# Designing a minibinder against signal peptidase I

This site on signal peptidase I from Candidatus Levybacteria posed a problem of fit. It was largely nonpolar, with aliphatic side chains on strands, a helical stretch rich in aromatic rings, and a few basic residues. Such surfaces offer few directional bonds, so a binder has to exclude water by matching their shape.

Target sequence: MIPLFRFKISGHSMEPTIQNGQTVLVSSIPYFFSKPKIGDVVAFKKDNKVLIKRIGKIDGKKYFVSGDNKEDSMDSRKFGWLTKKDILGKVIL

Starting binder, 94 residues: NLTDKQLKKAKKKARKEVAKKVAEVLEKGEENASEFEQALLNFVFKQLKKVAGIPKKKMKKELLKALNKGDEDGAYDILSKRLKKVFKSFNPNQ

This is the structural model for those sequences.
Amino acid sequence: MIPLFRFKISGHSMEPTIQNGQTVLVSSIPYFFSKPKIGDVVAFKKDNKVLIKRIGKIDGKKYFVSGDNKEDSMDSRKFGWLTKKDILGKVIL
Amino acid sequence: NLTDKQLKKAKKKARKEVAKKVAEVLEKGEENASEFEQALLNFVFKQLKKVAGIPKKKMKKELLKALNKGDEDGAYDILSKRLKKVFKSFNPNQ
């Protein structure tokens, strides 16, 4: 596992917060100190892809994620809730 | 966009936070460690063995020697130095 990595955003689902083509830093280190929180922007695995979305709801050990661009986002509204093992890390830059 | 300077700074900050927390947990005793703190200890010792070639037993002996003298800052310094290789190895090739 790589606990700190750069990720280049492809697509518009996190606009205007994160632009298409923008590079962000993802870290799993914060999640050794606390569990994911509402408002965190996270990288996660879904269907062999890595996606970036914001946690909007938490229900026990499940996380509902959505893109900041509500009109153009494939997220939990379509594919459902995540568990912690799906989450690779928190976007920190 | 994210620069190499920003990445280096983020790695340094994370290394120091991890080293401080591990020293703190070991000083208070592992039996008092939360589930998060135990996961952090496991991660750190696994990475030190994998990347720096330092067995867990040897690393703990060195740290506890400092901690048994009440020298938490010394344990932090040892950890921070040893973790430099580990955090340098986190290469973001994506």
């Amino acid at each position: 596992m790589i606990p700190l990595f750069r990720f280049k955003i492809s697509g518009h689902s996190m606009e205007p917060t994160i632009q298409n083509g923008q590079t962000v830093l993802v870290s799993s280190i914060p999640y050794f100190f606390s569990k994911p929180k509402i408002g965190d922007v996270v990288a996660f695995k879904k269907d062999n892809k890595v996606l970036i979305k914001r946690i909007g709801k938490i229900d026990g050990k499940k996380y509902f994620v959505s893109g900041d661009n509500k009109e153009d986002s494939m997220d939990s509204r379509k594919f459902g809730w995540l568990t912690k093992k799906d989450i690779l890390g928190k976007v920190i830059l | 966009n994210l620069t190499d300077k920003q990445l280096k700074k983020a790695k340094k900050k994370a290394r120091k936070e991890v080293a401080k927390k591990v020293a703190e947990v070991l000083e208070k005793g592992e039996e008092n460690a939360s589930e998060f703190e135990q996961a952090l200890l496991n991660f750190v010792f696994k990475q030190l063995k994998k990347v720096a070639g330092i067995p867990k037993k040897k690393m703990k002996k060195e740290l506890l020697k400092a901690l048994n003298k009440g020298d938490e800052d010394g344990a932090y310094d040892i950890l921070s130095k040893r973790l430099k290789k580990v955090f340098k190895s986190f290469n973001p090739n994506q």

Structures and outcomes were computed rather than measured, each effect resting on a model's rating of the predicted interface. Every variant was made from the running best and compared with it, and all mutations were in the binder.

## The C-terminal loop and helix 1

P92→F replaced a proline in the binder's C-terminal loop that lay against target F5 and R6. Computed binding went down. The model could no longer place the binder with confidence, perhaps because the loop needed proline's rigidity or lacked room for an aromatic ring.

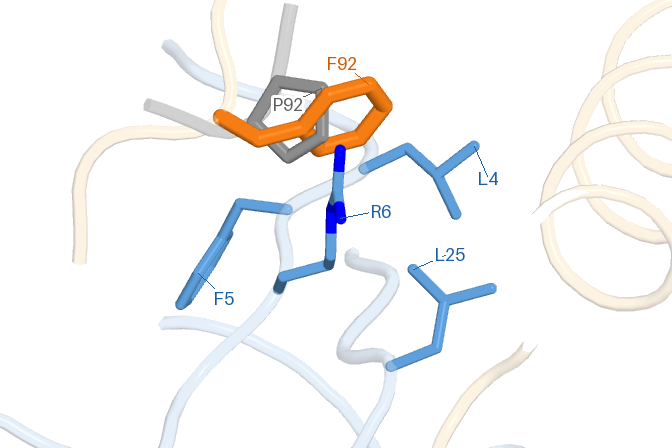
P92→F near target L4, F5, R6 and L25, with the old side chain in gray, the new one in orange and target residues in blue. These views use one predicted model apiece and draw its polar contacts as dashes; the discussion ignores those that don't recur across predictions.

A14→L enlarged a helix 1 alanine that only grazed target I29. The variant outperformed the starting design in silico and became the running best. L14 reached target I29, P30 and I92, probably filling a nonpolar space that a methyl group had left open. Binder P92 also gained contact with target L4.

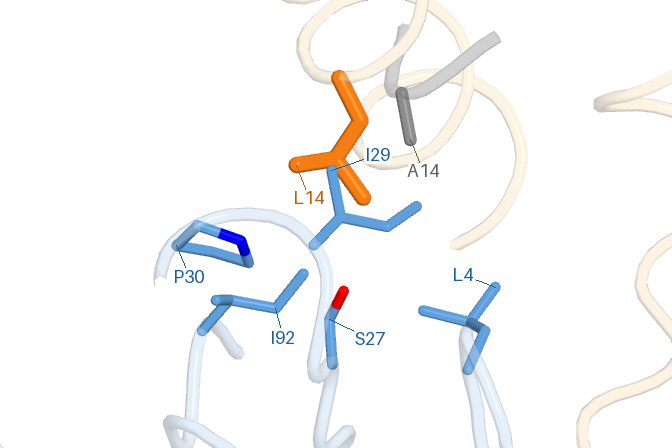
A14→L among target L4, S27, I29, P30 and I92.

## Around the target's aromatic helix

L7→G/A10→S/F36→L/E37→D altered two helices. In helix 1, L7 had rested on target L25, which A10 brushed; in helix 2, F36 had met target K35 and E37 had grazed target F32. By the model, this variant was far less likely to bind. It had no reliable placement. Glycine removes a side chain and tends to loosen helices, making it a plausible cause, though the mutations were not separated.

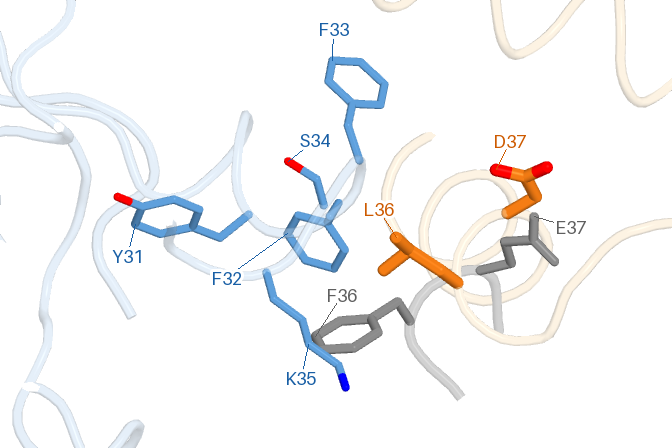
F36→L/E37→D beside the target stretch from Y31 to K35.

K11→W/L40→M changed a helix 1 lysine lying on target L4 and a helix 2 leucine touching target F32 and F33. Computed binding fell sharply. The predicted complex was too uncertain to show contacts. Tryptophan may have been too bulky, or flexible methionine a poorer fit to the rings.

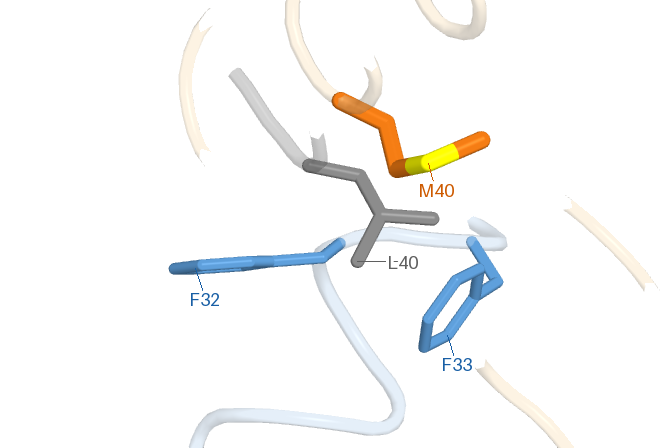
L40→M next to target F32 and F33.

F87→L removed the helix 4 ring that contacted target I29. The variant underperformed the running best by a wide margin in silico, and no dependable arrangement emerged. Since leucine is also hydrophobic, the ring's size or shape probably mattered, either against the target or in supporting the binder's fold.

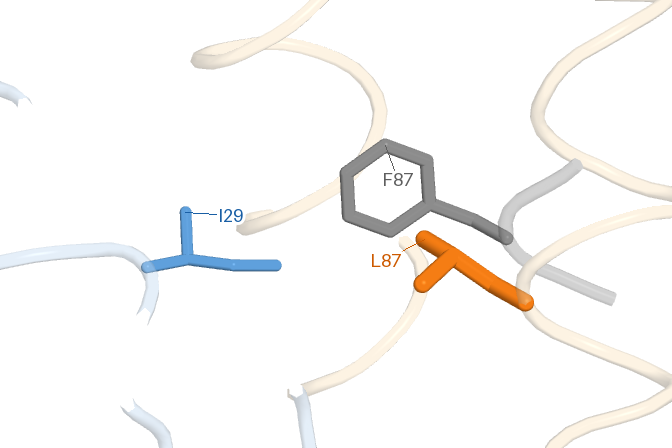
F87→L beside target I29.

F43→I replaced a helix 2 phenylalanine that spanned target M1, P3 and F32. The model judged binding much less likely and could not settle on a position for the binder. A shorter, β-branched side chain presumably could not bridge the target's N-terminus and aromatic helix.

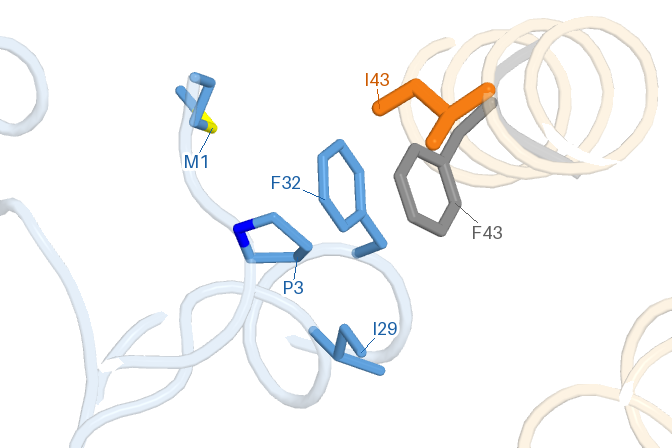
F43→I with target M1, P3, I29 and F32.

L7→P/L40→Y exchanged two leucines, the first against target L25 and the second against target F32 and F33. Computed binding dropped steeply, leaving no trustworthy interface to inspect. Proline may have distorted helix 1, and tyrosine may have crowded the target's rings, but their shares could not be told apart.

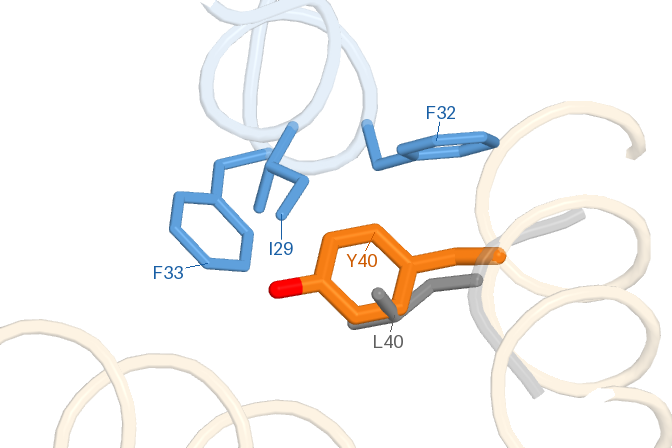
L40→Y near target I29, F32 and F33, with the variant laid onto the earlier design's pose.

A39→L lengthened a helix 2 residue already touching target F32. The variant performed about the same in silico and was not kept. Leucine met only the same ring, which suggested that extra bulk had little more to cover here.

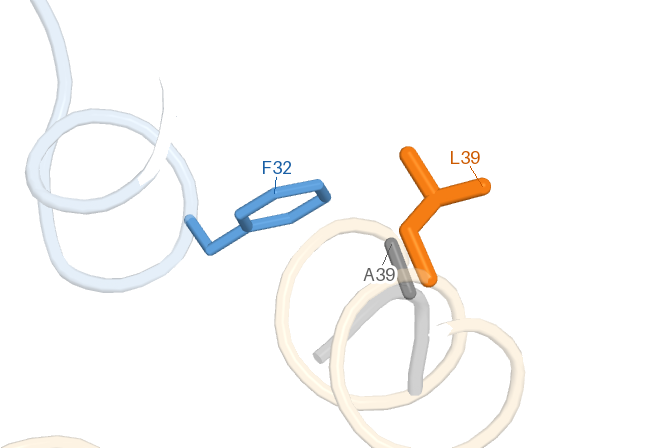
A39→L beside target F32.

L14→A/N32→D/F36→E/A39→D restored the helix 1 alanine and added three acids. L14 had contacted target I29, P30 and I92, F36 target K35, and A39 target F32, while loop residue N32 had no consistent partner. Computed binding was essentially unchanged, and the running best retained L14. E36 touched target F32 and formed salt bridges with target K35 and K84, D39 stayed on target F32, and D32 remained unengaged. A14 reached only target I29, while binder F87 lost target I29 and binder P92 lost target L4. The new charge pairs may have offset the lost packing.

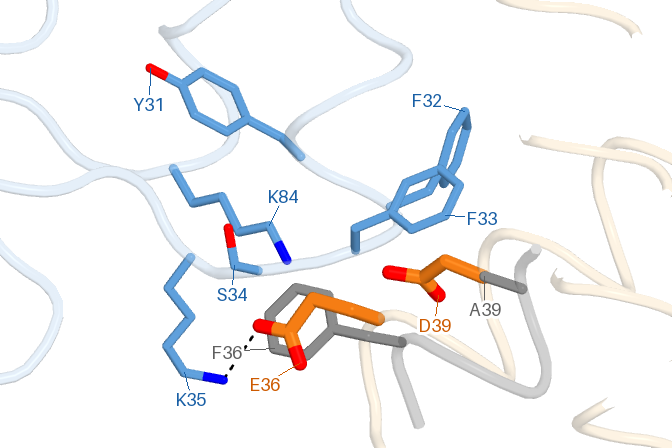
F36→E/A39→D near target F32, K35 and K84.

## The terminal loops and the target's strands

L2→I changed the branching of a residue in the N-terminal loop, nestled against target T23, V24, L25 and L93. By the model, the variant was more likely to bind, and it became the running best. Isoleucine had the same partners, so the contacts did not explain the gain. Its preference for an extended backbone may have suited a place beside a strand.

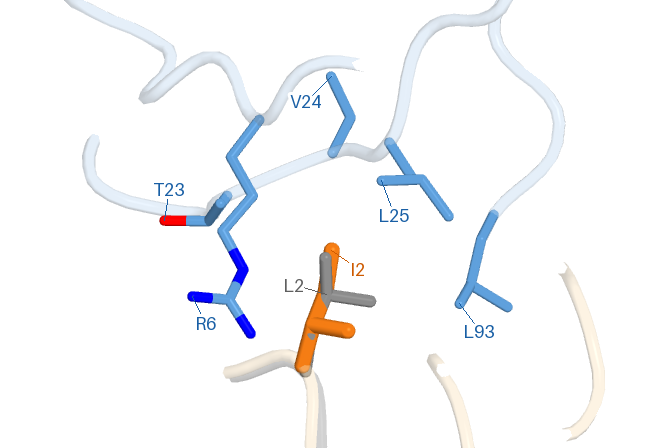
L2→I among target R6, T23, V24, L25 and L93.

L40→Y/F90→L/P92→D/N93→I combined a helix 2 mutation with three in the C-terminal loop. L40 had touched target F32 and F33, F90 target P3, and P92 target L4, F5 and R6. Both N93 and the backbone of P92 had hydrogen-bonded to target R6. The variant underperformed severely in silico.

Y40 kept both rings, L90 met target P3 and L4, and D92 formed a salt bridge with target R6. However, both hydrogen bonds disappeared, I93 only skimmed the target, and binder A39 lost target F32. The salt bridge apparently could not make up for the other changes. Tyrosine at position 40 was again a suspect, without having been tested alone.

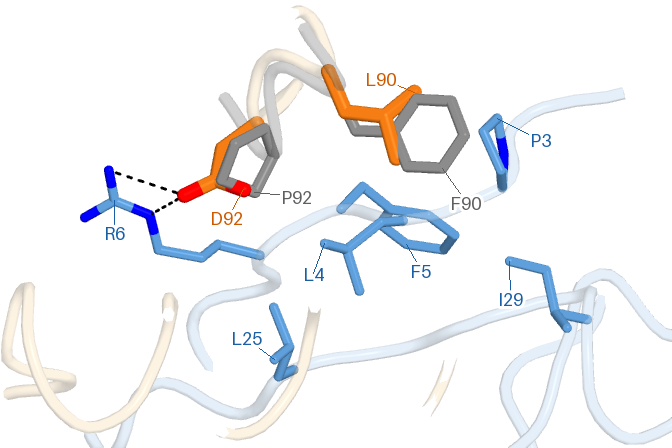
P92→D/F90→L near target P3, L4, F5 and R6.

## Along helix 1

E17→Y put an aromatic ring in place of a glutamate lying against target F33. Computed binding declined. Tyrosine still touched that phenylalanine and found no new partner, so the contacts left the decline unexplained.

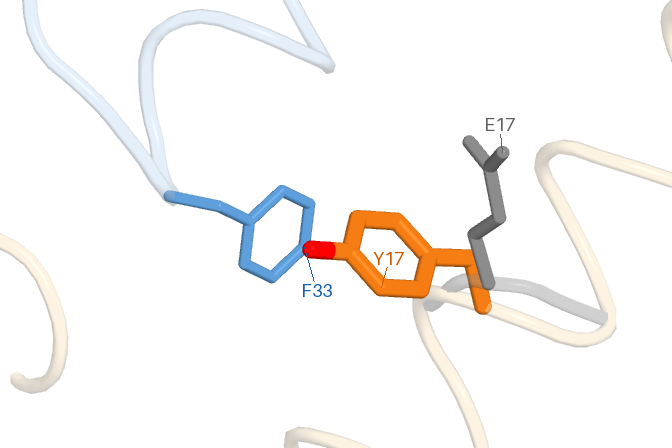
E17→Y beside target F33.

K11→M removed the charge from the side chain resting on target L4. The model rated this variant less likely to bind. Methionine preserved the local contact, but the backbone hydrogen bond between binder P92 and target R6 was lost. Lysine may have helped indirectly to position the C-terminal loop.

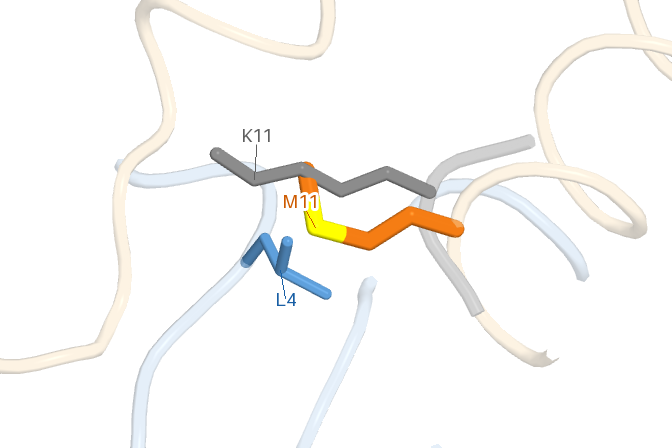
K11→M beside target L4.

Q6→M made a residue near the beginning of helix 1 nonpolar, where glutamine had hardly reached target L93. Computed binding held about level, and the mutation was not carried forward. Methionine did settle against that leucine, but the contact was perhaps too peripheral to matter.

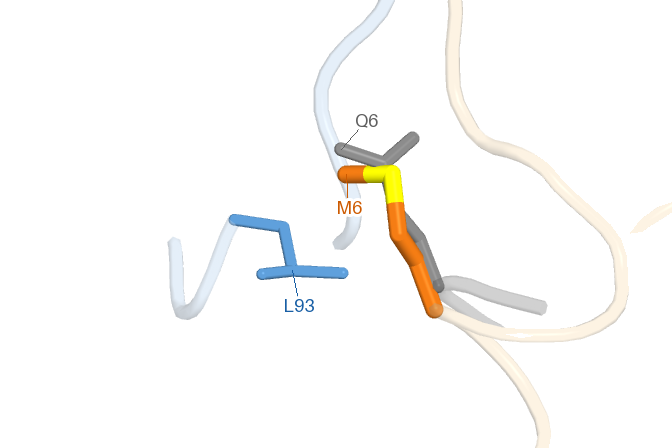
Q6→M next to target L93.

A10→D/L14→N introduced two polar side chains. A10 had lightly touched target L25 and I92, and L14 had covered target I29, P30 and I92. The variant fell far below the running best in silico, with no credible docking. Burying a carboxylate and an amide against hydrocarbon would cost them their bonds to water, a likely penalty that the earlier return to alanine at position 14 had not carried.

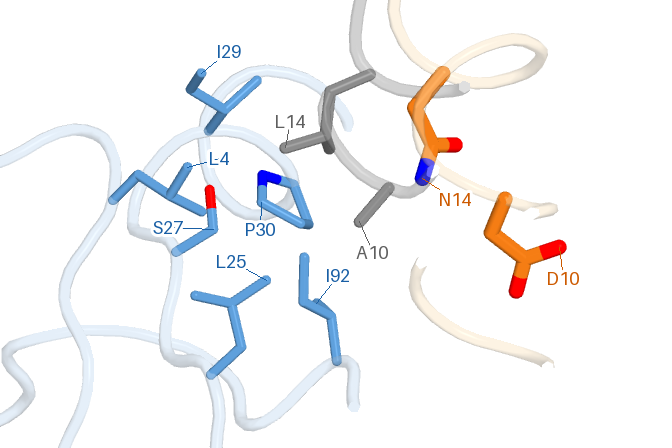
A10→D/L14→N near target L25, I29, P30 and I92, with the variant laid onto the earlier design's pose.

## The edges of the interface

N1→L replaced the binder's first residue, which lay against target Q22 and T23. By the model, binding was about as likely as before, and the running best stood. Leucine made no lasting contact, suggesting that the asparagine's contacts had contributed little.

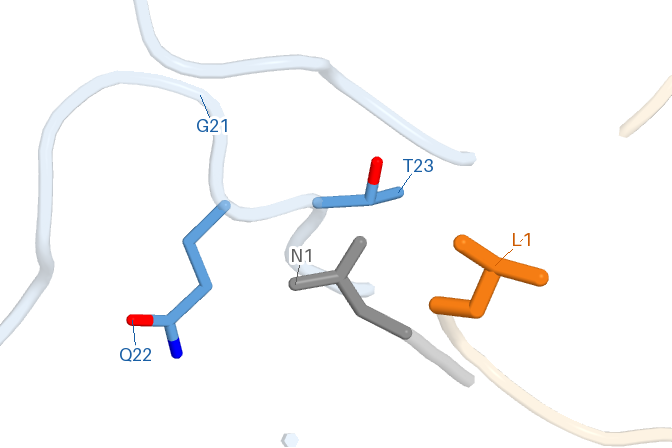
N1→L near target G21, Q22 and T23.

K21→I placed a branched hydrocarbon in helix 1 where lysine had leaned on target F33. The variant underperformed in silico. Isoleucine touched the same ring, so the contacts gave no clear reason. Lysine's reach or greater helix propensity may have been useful.

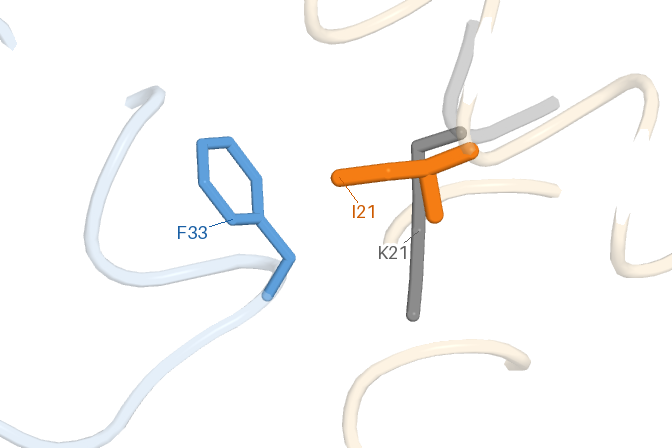
K21→I beside target F33.

E17→R/N93→D reversed the charge of a helix 1 residue on target F33 and made an acid of the loop asparagine that hydrogen-bonded to target R6. Computed binding went up greatly, and both mutations entered the running best. D93 lay against target R6 and formed a salt bridge with it, R17 stayed on target F33, and binder F36 gained contact with target F32. The charge pair was a plausible cause, as was arginine's ability to stack on aromatic rings, but neither mutation was tested alone.

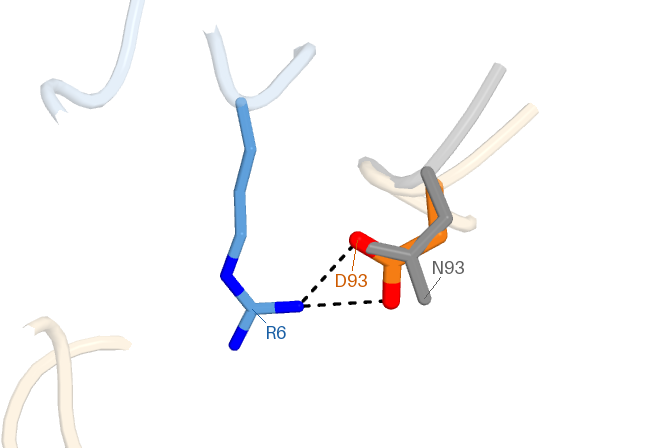
N93→D beside target R6.

N1→M/L7→V/K88→N/N91→D altered both ends of the binder. N1 had contacted target Q22 and T23, and L7 target L25. K88 in helix 4 had no regular partner, and loop residue N91 had grazed target L4. The variant outperformed the running best in silico and replaced it.

V7 kept target L25, binder M1 and N88 made no stable contacts, and D91 still only brushed target L4. Target R6 gained a backbone hydrogen bond with binder I2 and a salt bridge with binder D4, a pairing also seen in the starting design, while binder F90 lost a contact with target L4. The binder's N-terminal end may have seated better, though no single mutation could be credited.

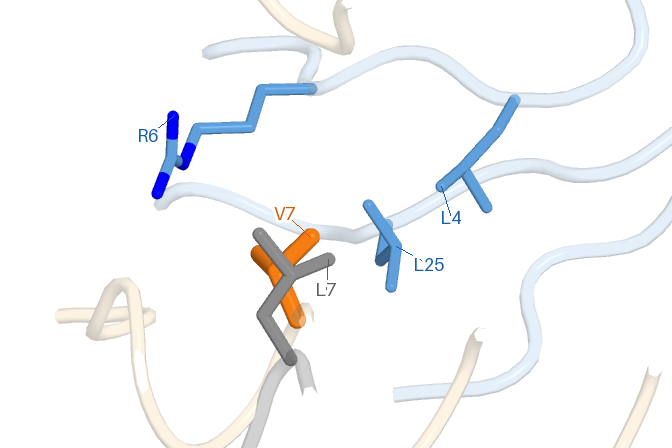
L7→V among target L4, R6 and L25.

## The whole interface

The overall best design carried N1→M/L2→I/L7→V/A14→L/E17→R/K88→N/N91→D/N93→D and was, by the model, far more likely to bind than the starting design.

Final sequence: MITDKQVKKAKKKLRKRVAKKVAEVLEKGEENASEFEQALLNFVFKQLKKVAGIPKKKMKKELLKALNKGDEDGAYDILSKRLKKVFNSFDPDQ

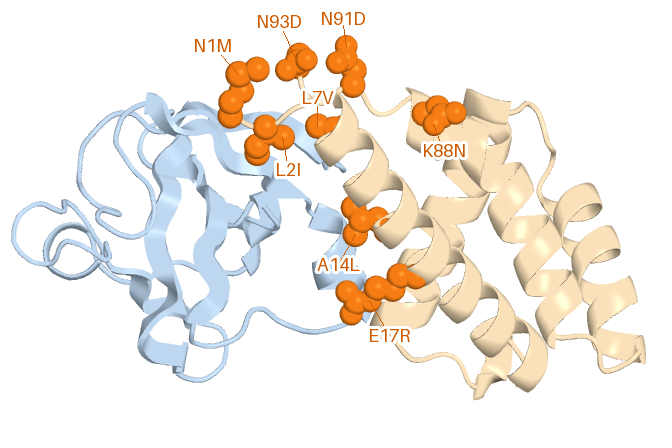
The final complex, with the target in pale blue, the binder in pale orange and side chains that differ from the start as orange spheres.

The predictions favored a closely fitted nonpolar face. On the binder, that meant isoleucine at position 2 against the target's strands, leucine at 14 against target I29 and P30, and an aliphatic residue at 7 on target L25. Phenylalanine was strongly preferred to the smaller replacements tried at 43 and 87. Leucine at 40 covered target F32, although it was only ever changed alongside other residues.

Around that face, the predictions favored polar partners for target R6: acids at binder positions 4 and 93, and backbone hydrogen bonds from I2 and P92. Long basic side chains at binder positions 11, 17 and 21 suited target L4 and F33, with the evidence for R17 and D93 coming only from the pair.

They argued against replacing P92, or putting methionine at 11, tyrosine at 17 or isoleucine at 21, despite the nonpolar neighbors. Combined mutations also cautioned against helix breakers at 7 and polar residues at 10 and 14. Extra hydrocarbon at 1, 6 or 39 brought no predicted gain on its own, so added bulk was favored only where it appeared to fill a gap.